The surface this nanobody covers on its target, a PepSY domain-containing protein, is a set of strands flanked by loops and a short helical stretch. It mixes hydrophobic side chains with polar and acidic ones.

Target sequence: MSFTHAANETSSIRTPAGQSLSLGDSYADMQSRMHLSPSSMITHELQEGKNRYLAMDYTYEVENMLYTITIVNDRVKKIEWLNTDQDMQTKITKQ

Starting nanobody: QVQLVESGGGLVQPGRSLRLSCAASGYSVSSYFNAWYRQAPGKQRELVASIFSYGSTKYADSVKGRFTISRDNGKNTVYLQMNSLKPEDTAVYYCNVFAGGYWGQGTQVTVSS

Modelled complex:
Amino acid sequence: MSFTHAANETSSIRTPAGQSLSLGDSYADMQSRMHLSPSSMITHELQEGKNRYLAMDYTYEVENMLYTITIVNDRVKKIEWLNTDQDMQTKITKQ
Amino acid sequence: QVQLVESGGGLVQPGRSLRLSCAASGYSVSSYFNAWYRQAPGKQRELVASIFSYGSTKYADSVKGRFTISRDNGKNTVYLQMNSLKPEDTAVYYCNVFAGGYWGQGTQVTVSS
């Protein structure tokens, strides 16, 4: 199964509170710079090669924007976002 | 571990209704963003309907007024009620949570006379 659309992945964001959050920042940085409570948390295994890590996905719902910050070993491992009003629903017309 | 299982698809005539179900485990549907996507042959997967953790809903313009997303927190299940189905709604429908890229196997909806 191949998916060509997904949430946008980035190395840094300007948070809703106007601060910068980047890969490698701590959980405490995420809390302070997001400056709001996450709407949910999901725990899963992240596999990199032969290694398995406990990952915590914190999702923030702010108006039409979704942000998910993945924390592994107290560090931001991945930052994803989706704009639900202008989401990546791109209809590819065959030509 | 998160698991999502879609069901309720089928072959129906235009103008009929179907209700899709997404049984979730590994998280609470009442505390998380949930969405339905669909993918028609030769097209990219598109967001159809979403329900935010606080209960707000959004819909693609092509389905507004015809489709309704809902959830049953006691059954940990998300639904898509699809009314007034059109041939253009023919697709594999997937439920998804935003984070982690968790997708079910999909359920086929075919609208054809």
């Amino acid at each position: 199964m191949s998916f060509t659309h997904a949430a946008n992945e980035t190395s840094s964001i300007r948070t809703p509170a106007g601060q910068s959050l980047s890969l490698g920042d701590s959980y405490a940085d995420m809390q302070s710079r997001m400056h709001l409570s996450p709407s949910s948390m999901i725990t899963h295994e992240l596999q990199e090669g032969k290694n398995r890590y406990l990952a915590m996905d914190y999702t923030y719902e702010v108006e039409n924007m979704l942000y998910t910050i993945t924390i592994v070993n107290d560090r931001v491992k991945k930052i994803e976002w989706l704009n639900t009003d202008q989401d990546m629903q791109t209809k590819i017309t065959k030509q | 571990q998160v698991q999502l299982v879609e069901s309720g698809g089928g072959l129906v005539q235009p103008g009929r209704s179907l209700r899709l179900s997404c049984a979730a485990s590994g998280y609470s549907v009442s505390s998380y963003f949930n969405a339905w996507y669909r993918q028609a042959p030769g097209k990219q997967r598109e967001l159809v309907a979403s329900i935010f953790s606080y209960g707000s809903t959004k819909y693609a313009d092509s389905v507004k007024g015809r489709f309704t997303i809902s959830r049953d927190n006691g059954k940990n299940t998300v639904y898509l009620q699809m009314n007034s189905l059109k041939p253009e709604d023919t697709a594999v429908y997937y439920c998804n949570v935003f984070a982690g890229g968790y997708w079910g196997q999909g359920t086929q909806v075919t609208v054809s006379s």

Every structure and every effect on binding described here comes from computer prediction, with no laboratory test behind it. Residues are numbered sequentially along each chain, without an antibody numbering scheme. Each variant is made from the incumbent, the best design so far, and compared with it. All mutations are in the binder.

Is the variant with serine 31 to leucine and phenylalanine 33 to leucine, both in CDR1, predicted to lose affinity for the target?

Result: Yes, predicted affinity is lost, and the incumbent stays. Ser31 only grazes target Ser39 and Ser40, while Phe33 rests against target Leu66 and Thr84 and hydrogen-bonds through its backbone to Glu61. The variant cannot be placed reliably. Losing the aromatic ring is a plausible cause, but either mutation could be responsible.

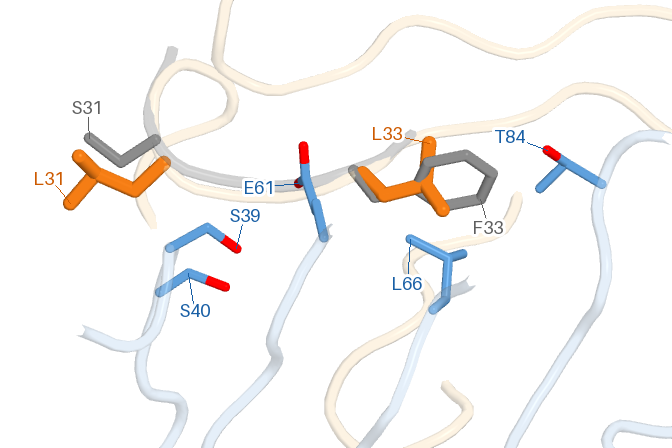
Leucines 31 and 33 overlaid on the earlier pose near target Ser39, Ser40, Glu61, Leu66 and Thr84, with old side chains gray, new ones orange and target residues blue. Throughout, dashed lines are the polar contacts of just the one model drawn; some don't hold up in repeat predictions, and the text doesn't count them.

Is the variant with tyrosine 32 to glycine in CDR1 and phenylalanine 98 to alanine in CDR3 expected to bind worse than the incumbent?

Result: No, it is predicted to bind better and becomes the incumbent. Tyr32 lies against target Ser40, Ile42 and Thr59, hydrogen-bonding to the last, and Phe98 covers target Leu66, Tyr67, Thr68, Trp81 and Leu82. Their small replacements make only light contact, but the binder shifts and its Lys58 gains a hydrogen bond to target Thr84. Shedding bulk may let it settle more favorably, though neither mutation can be credited alone.

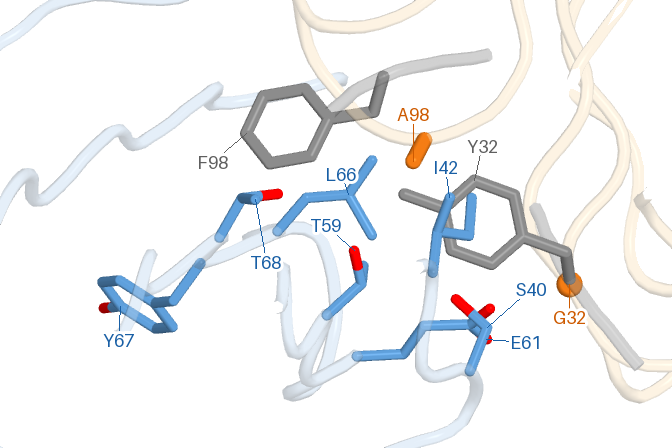
Tyrosine 32 to glycine and phenylalanine 98 to alanine, with target Ser40, Ile42, Thr59, Glu61, Leu66, Tyr67 and Thr68.

With serine 53 to aspartate in CDR2, does the modelled binder become less sticky toward the target?

Result: Yes, far less sticky in the prediction. Ser53 hydrogen-bonds to target Glu61 through both backbone and side chain, whereas the variant finds no dependable position. Aspartate replaces a hydroxyl donor with a negative charge, which probably repels the glutamate.

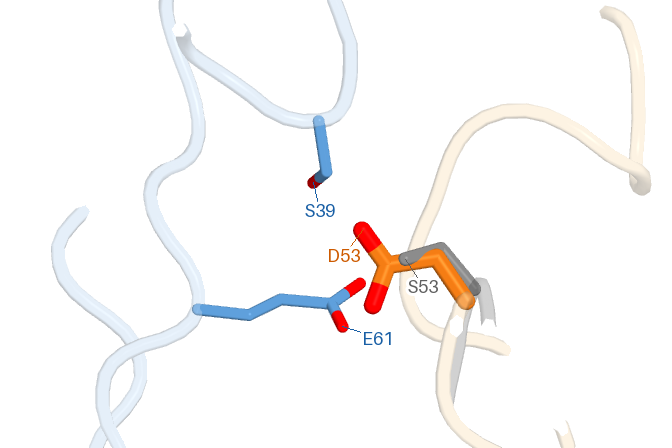
Serine 53 to aspartate overlaid on the earlier pose, with target Ser39 and Glu61.

How does asparagine 96 to isoleucine, at the base of CDR3, stack up against the incumbent on predicted binding?

Result: Ahead of it in the prediction, so Ile96 is carried forward. Asn96 has no consistent contact with the target, while isoleucine brushes target Leu82. Binder Trp103 loses its contact with target Ala6. A nonpolar side chain may suit the neighboring leucine better than an amide, although so light a touch explains little.

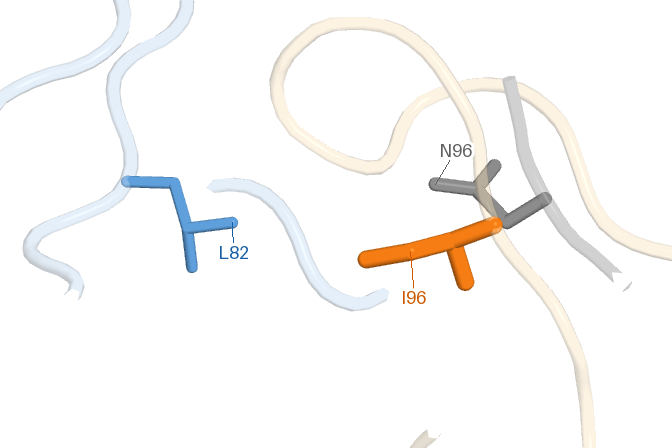
Asparagine 96 to isoleucine, with target Leu82.

Does the variant with lysine 58 to glutamine in CDR2 and alanine 98 to histidine in CDR3 lose computed affinity?

Result: Yes, the computed loss is large. Lys58 leans on target Thr84 and hydrogen-bonds to it, and Ala98 sits lightly by target Thr59 and Thr68. The variant has no well-defined binding position. Glutamine removes a positive charge and histidine adds bulk, and their effects cannot be separated here.

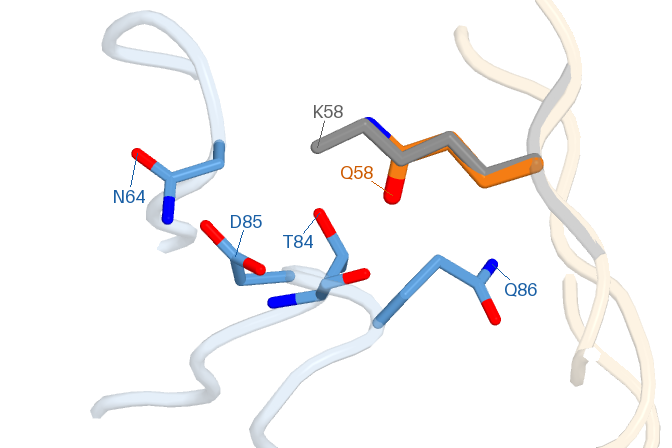
Lysine 58 to glutamine overlaid on the earlier pose, with target Asn64, Thr84, Asp85 and Gln86.

Is the variant with glycine 32 to alanine and serine 53 to aspartate a worse binder than the incumbent in the model?

Result: Yes, it is predicted to be much worse. Gly32 skims target Ser40 and Glu61, and Ser53 hydrogen-bonds to that same glutamate. With both replaced, the placement becomes uncertain. Aspartate 53 is already very damaging by itself, so this variant says little about alanine 32.

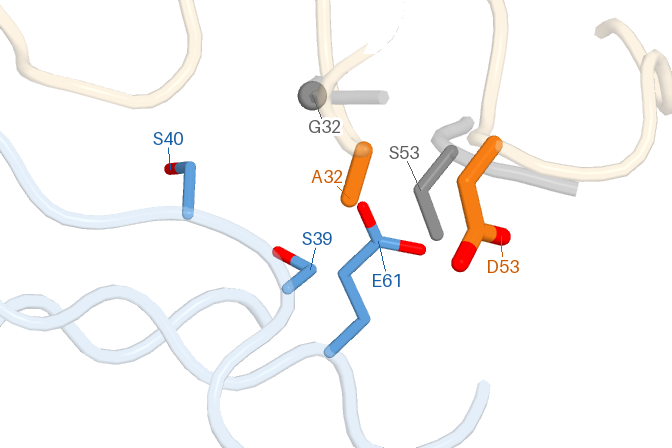
Glycine 32 to alanine and serine 53 to aspartate overlaid on the earlier pose, with target Ser39, Ser40 and Glu61.

With tyrosine 27 to alanine and serine 31 to lysine in CDR1, is the binder expected to become less sticky?

Result: Yes, its expected stickiness falls sharply. Tyr27 rests on target Ile42, Ser31 just reaches target Ser39, and the variant yields no trustworthy complex. Alanine may leave the isoleucine poorly covered, or lysine may fit badly. Both variants that replace Ser31 fare worse, but each carries another mutation.

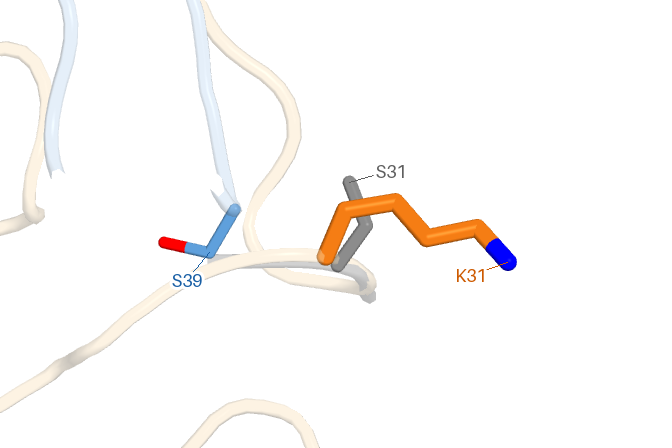
Serine 31 to lysine overlaid on the earlier pose, with target Ser39.

Where does tyrosine 102 to valine in CDR3 stand against the incumbent on modelled binding?

Result: Far behind it in the model. Tyr102 lies against target Ile42 and hydrogen-bonds to target His44 and Asp57. With valine, no convincing arrangement emerges. Valine is hydrophobic but short and has no hydroxyl, so it probably cannot serve this partly greasy, partly polar patch.

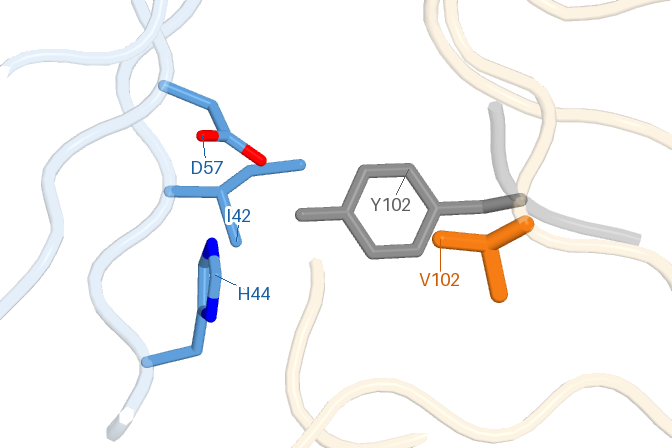
Tyrosine 102 to valine, with target Ile42, His44 and Asp57.

Does lysine 58 to asparagine cost the binder predicted affinity?

Result: Yes, a great deal of predicted affinity is lost. The lysine's hydrogen bond and close fit to target Thr84 give way to an unresolved placement. Asparagine is shorter and neutral, which suggests that reach or positive charge matters near target Asp85. The earlier variant carrying glutamine here fits that reading.

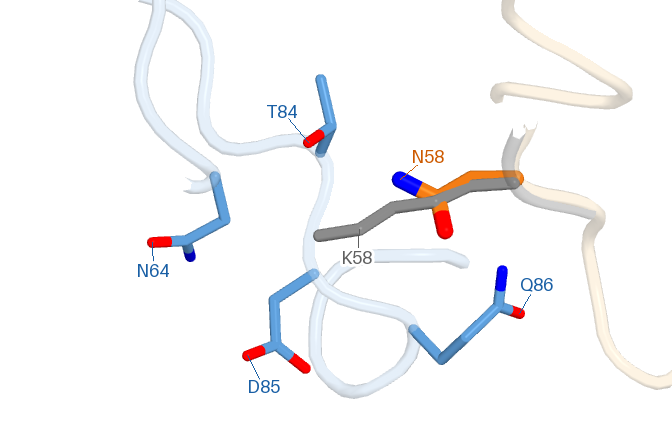
Lysine 58 to asparagine overlaid on the earlier pose, with target Asn64, Thr84, Asp85 and Gln86.

Is the glycine 32 to lysine variant computed to bind worse than the incumbent?

Result: Yes, far worse by computation. Gly32 lightly meets target Ser40 and Glu61, and the lysine variant cannot be positioned reliably despite the nearby negative charge. The starting design accommodates tyrosine here, so size alone is an incomplete explanation. The shifted pose may leave less room, or may depend on glycine's flexible backbone.

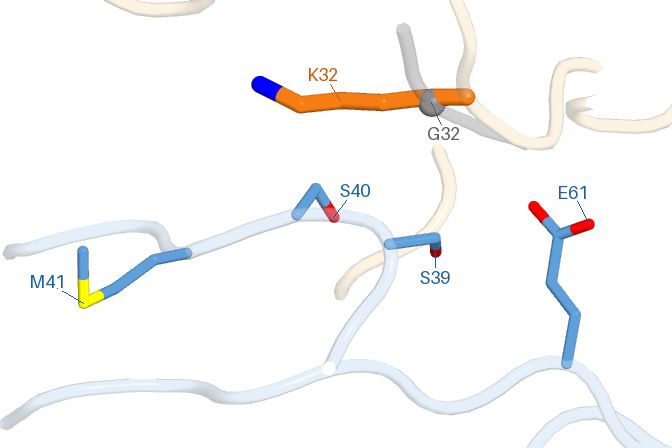
Glycine 32 to lysine overlaid on the earlier pose, with target Ser39, Ser40, Met41 and Glu61.

With serine 50 to alanine in CDR2, does the binder become less sticky in the prediction?

Result: No, it is predicted to become stickier, and it takes over as the incumbent. Ser50 grazes target Thr84, whereas Ala50 grazes target Met88, and binder Ala60 also comes to rest on that methionine. Binder Phe33 loses contact with target Leu82, and binder Phe52 with target Thr84. Removing the hydroxyl may give the methionine a more suitable nonpolar surface.

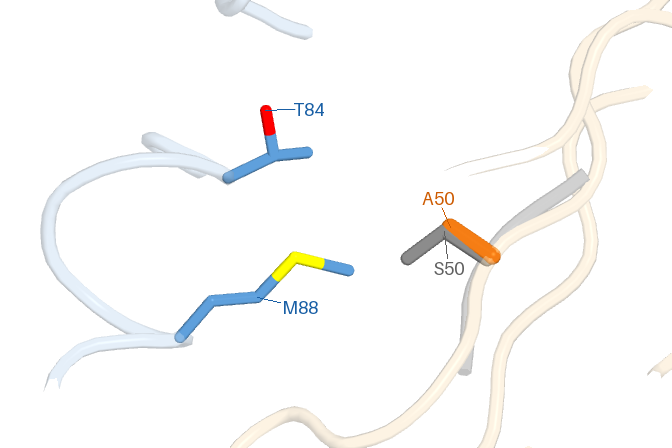
Serine 50 to alanine, with target Thr84 and Met88.

How does glycine 100 to tyrosine in CDR3 compare with the incumbent on expected binding?

Result: It is expected to fall far behind. Gly100 sits lightly by target His5, Ala7 and Leu82, while the tyrosine only brushes target His44. Binder Ala99 loses its contact with target Tyr67 and its backbone hydrogen bond to Thr68, and binder Tyr37 trades target Leu82 for Ala6. The ring seems to pull the loop away from the target's strand while adding little itself.

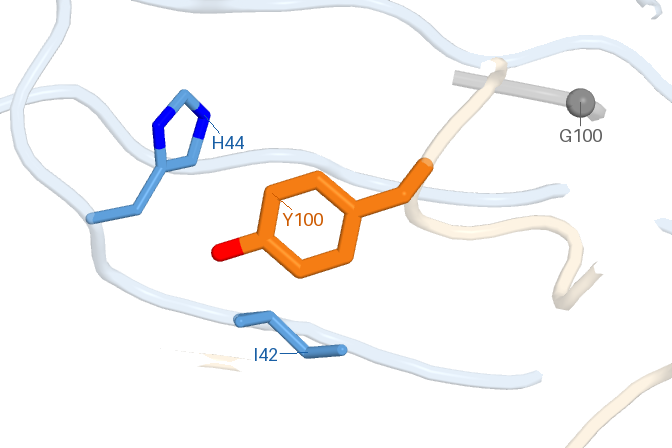
Glycine 100 to tyrosine, with the old binder overlaid on the new pose beside target Ile42 and His44.

Is the phenylalanine 33 to isoleucine variant predicted to lose affinity?

Result: Yes, the predicted loss is severe. Phe33 nestles against target Leu66 and Thr84, and with isoleucine the complex is poorly defined. Together with the earlier variant containing leucine here, this suggests that hydrophobicity is insufficient and that the ring's flat shape or reach matters.

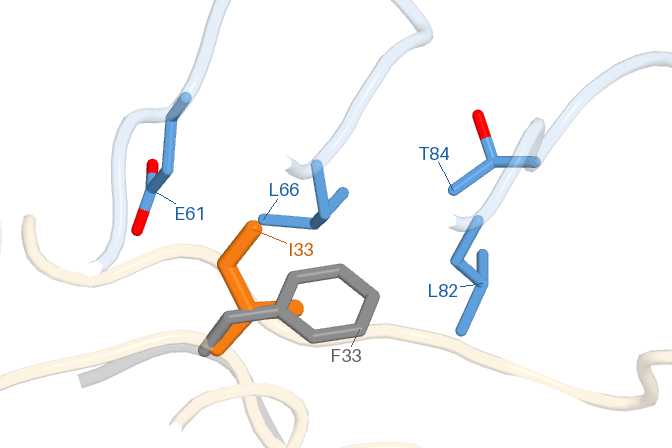
Phenylalanine 33 to isoleucine overlaid on the earlier pose, with target Glu61, Leu66, Leu82 and Thr84.

Does tyrosine 102 to arginine make a worse binder than the incumbent in the model?

Result: Yes, modelled binding is much worse. Tyr102 rests on target Ile42 and hydrogen-bonds to target Asp57. Arginine could in principle pair with that aspartate, yet the variant settles nowhere with certainty. As with valine, the likely problem is losing a rigid ring that also positions a hydroxyl.

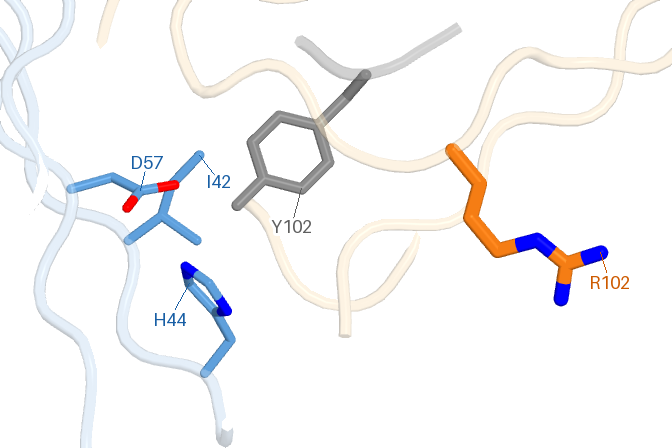
Tyrosine 102 to arginine overlaid on the earlier pose, with target Ile42, His44 and Asp57.

With isoleucine 96 to glutamate, does the binder's computed stickiness decline?

Result: Yes, the computed decline is steep. Ile96 makes light contact with target Leu82, and the glutamate variant has no reliable placement. A charge is probably costly in this nonpolar setting, consistent with isoleucine also outperforming the polar asparagine.

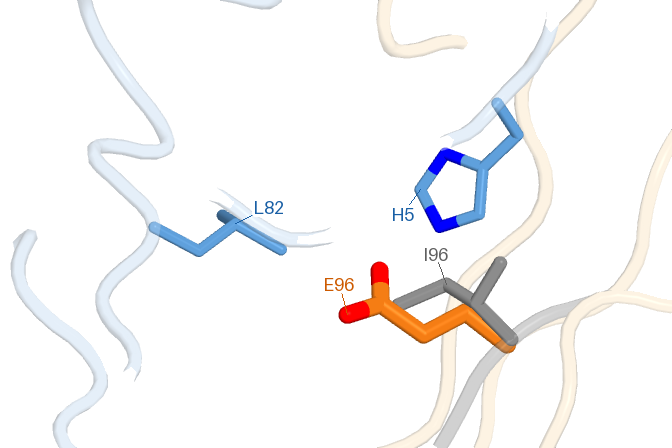
Isoleucine 96 to glutamate overlaid on the earlier pose, with target His5 and Leu82.

How does the variant with tyrosine 54 to lysine in CDR2 and valine 97 to threonine in CDR3 stack up on predicted binding?

Result: Ahead of the incumbent in the prediction, so both mutations are kept. Tyr54 skims target Glu61, while Lys54 has no lasting contact. Val97 makes no consistent contact, while Thr97 just reaches target Ile42. Binder Gln39 loses its contact with target Phe3. These small changes do not explain the gain, and neither mutation is tested alone.

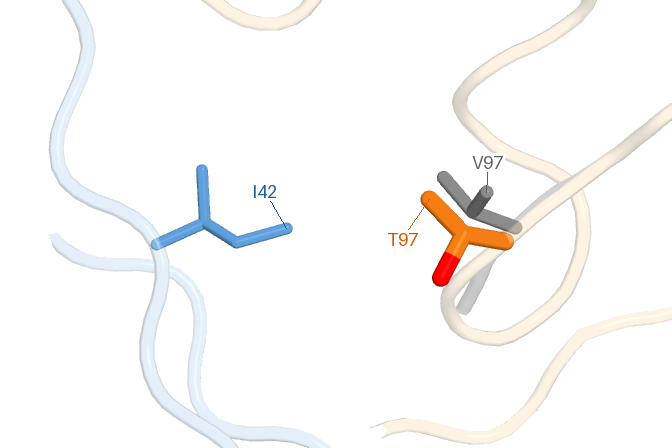
Valine 97 to threonine, with target Ile42.

This last variant is the best overall, with a confidently modelled interface and far better predicted binding than the start. It carries Gly32, Ala50, Lys54, Ile96, Thr97 and Ala98.

Final nanobody: QVQLVESGGGLVQPGRSLRLSCAASGYSVSSGFNAWYRQAPGKQRELVAAIFSKGSTKYADSVKGRFTISRDNGKNTVYLQMNSLKPEDTAVYYCITAAGGYWGQGTQVTVSS

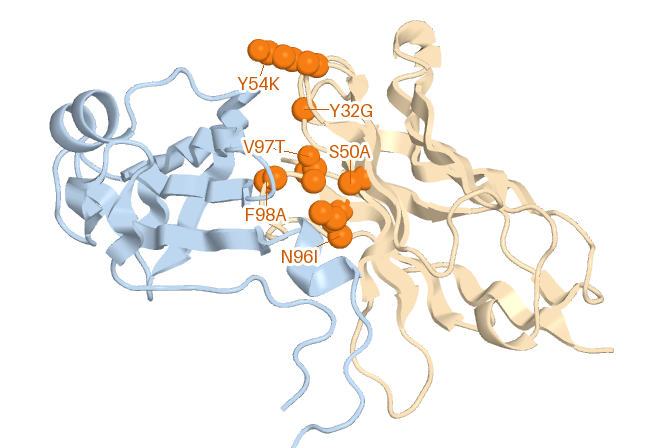
The final complex, with the target pale blue, the binder pale orange and side chains that differ from the start as orange spheres.

The predictions favor aromatic residues at two binder positions: Phe33 against target Leu66 and Thr84, and Tyr102 against target Ile42 with a hydrogen bond to Asp57. They also favor Ser53 as a small hydrogen-bond donor to target Glu61, and the long, positive Lys58, which in the final model hydrogen-bonds to target Thr84 and forms a salt bridge with Asp85. Nonpolar residues suit binder position 96 near target Leu82 and position 50 near target Met88. The binder's framework contributes too, with Tyr37, Leu47 and Ala60 meeting the target's helical stretch, though these positions go untested.

Elsewhere the predictions favor small side chains: Gly32 and Ala98 as a pair, and Gly100 beside Ala99, whose backbone hydrogen-bonds to target Thr68. They disfavor acids at binder positions 53 and 96, lysine at 32, tyrosine at 100, a shorter neutral side chain at 58, and the nonaromatic replacements tried at 33 and 102.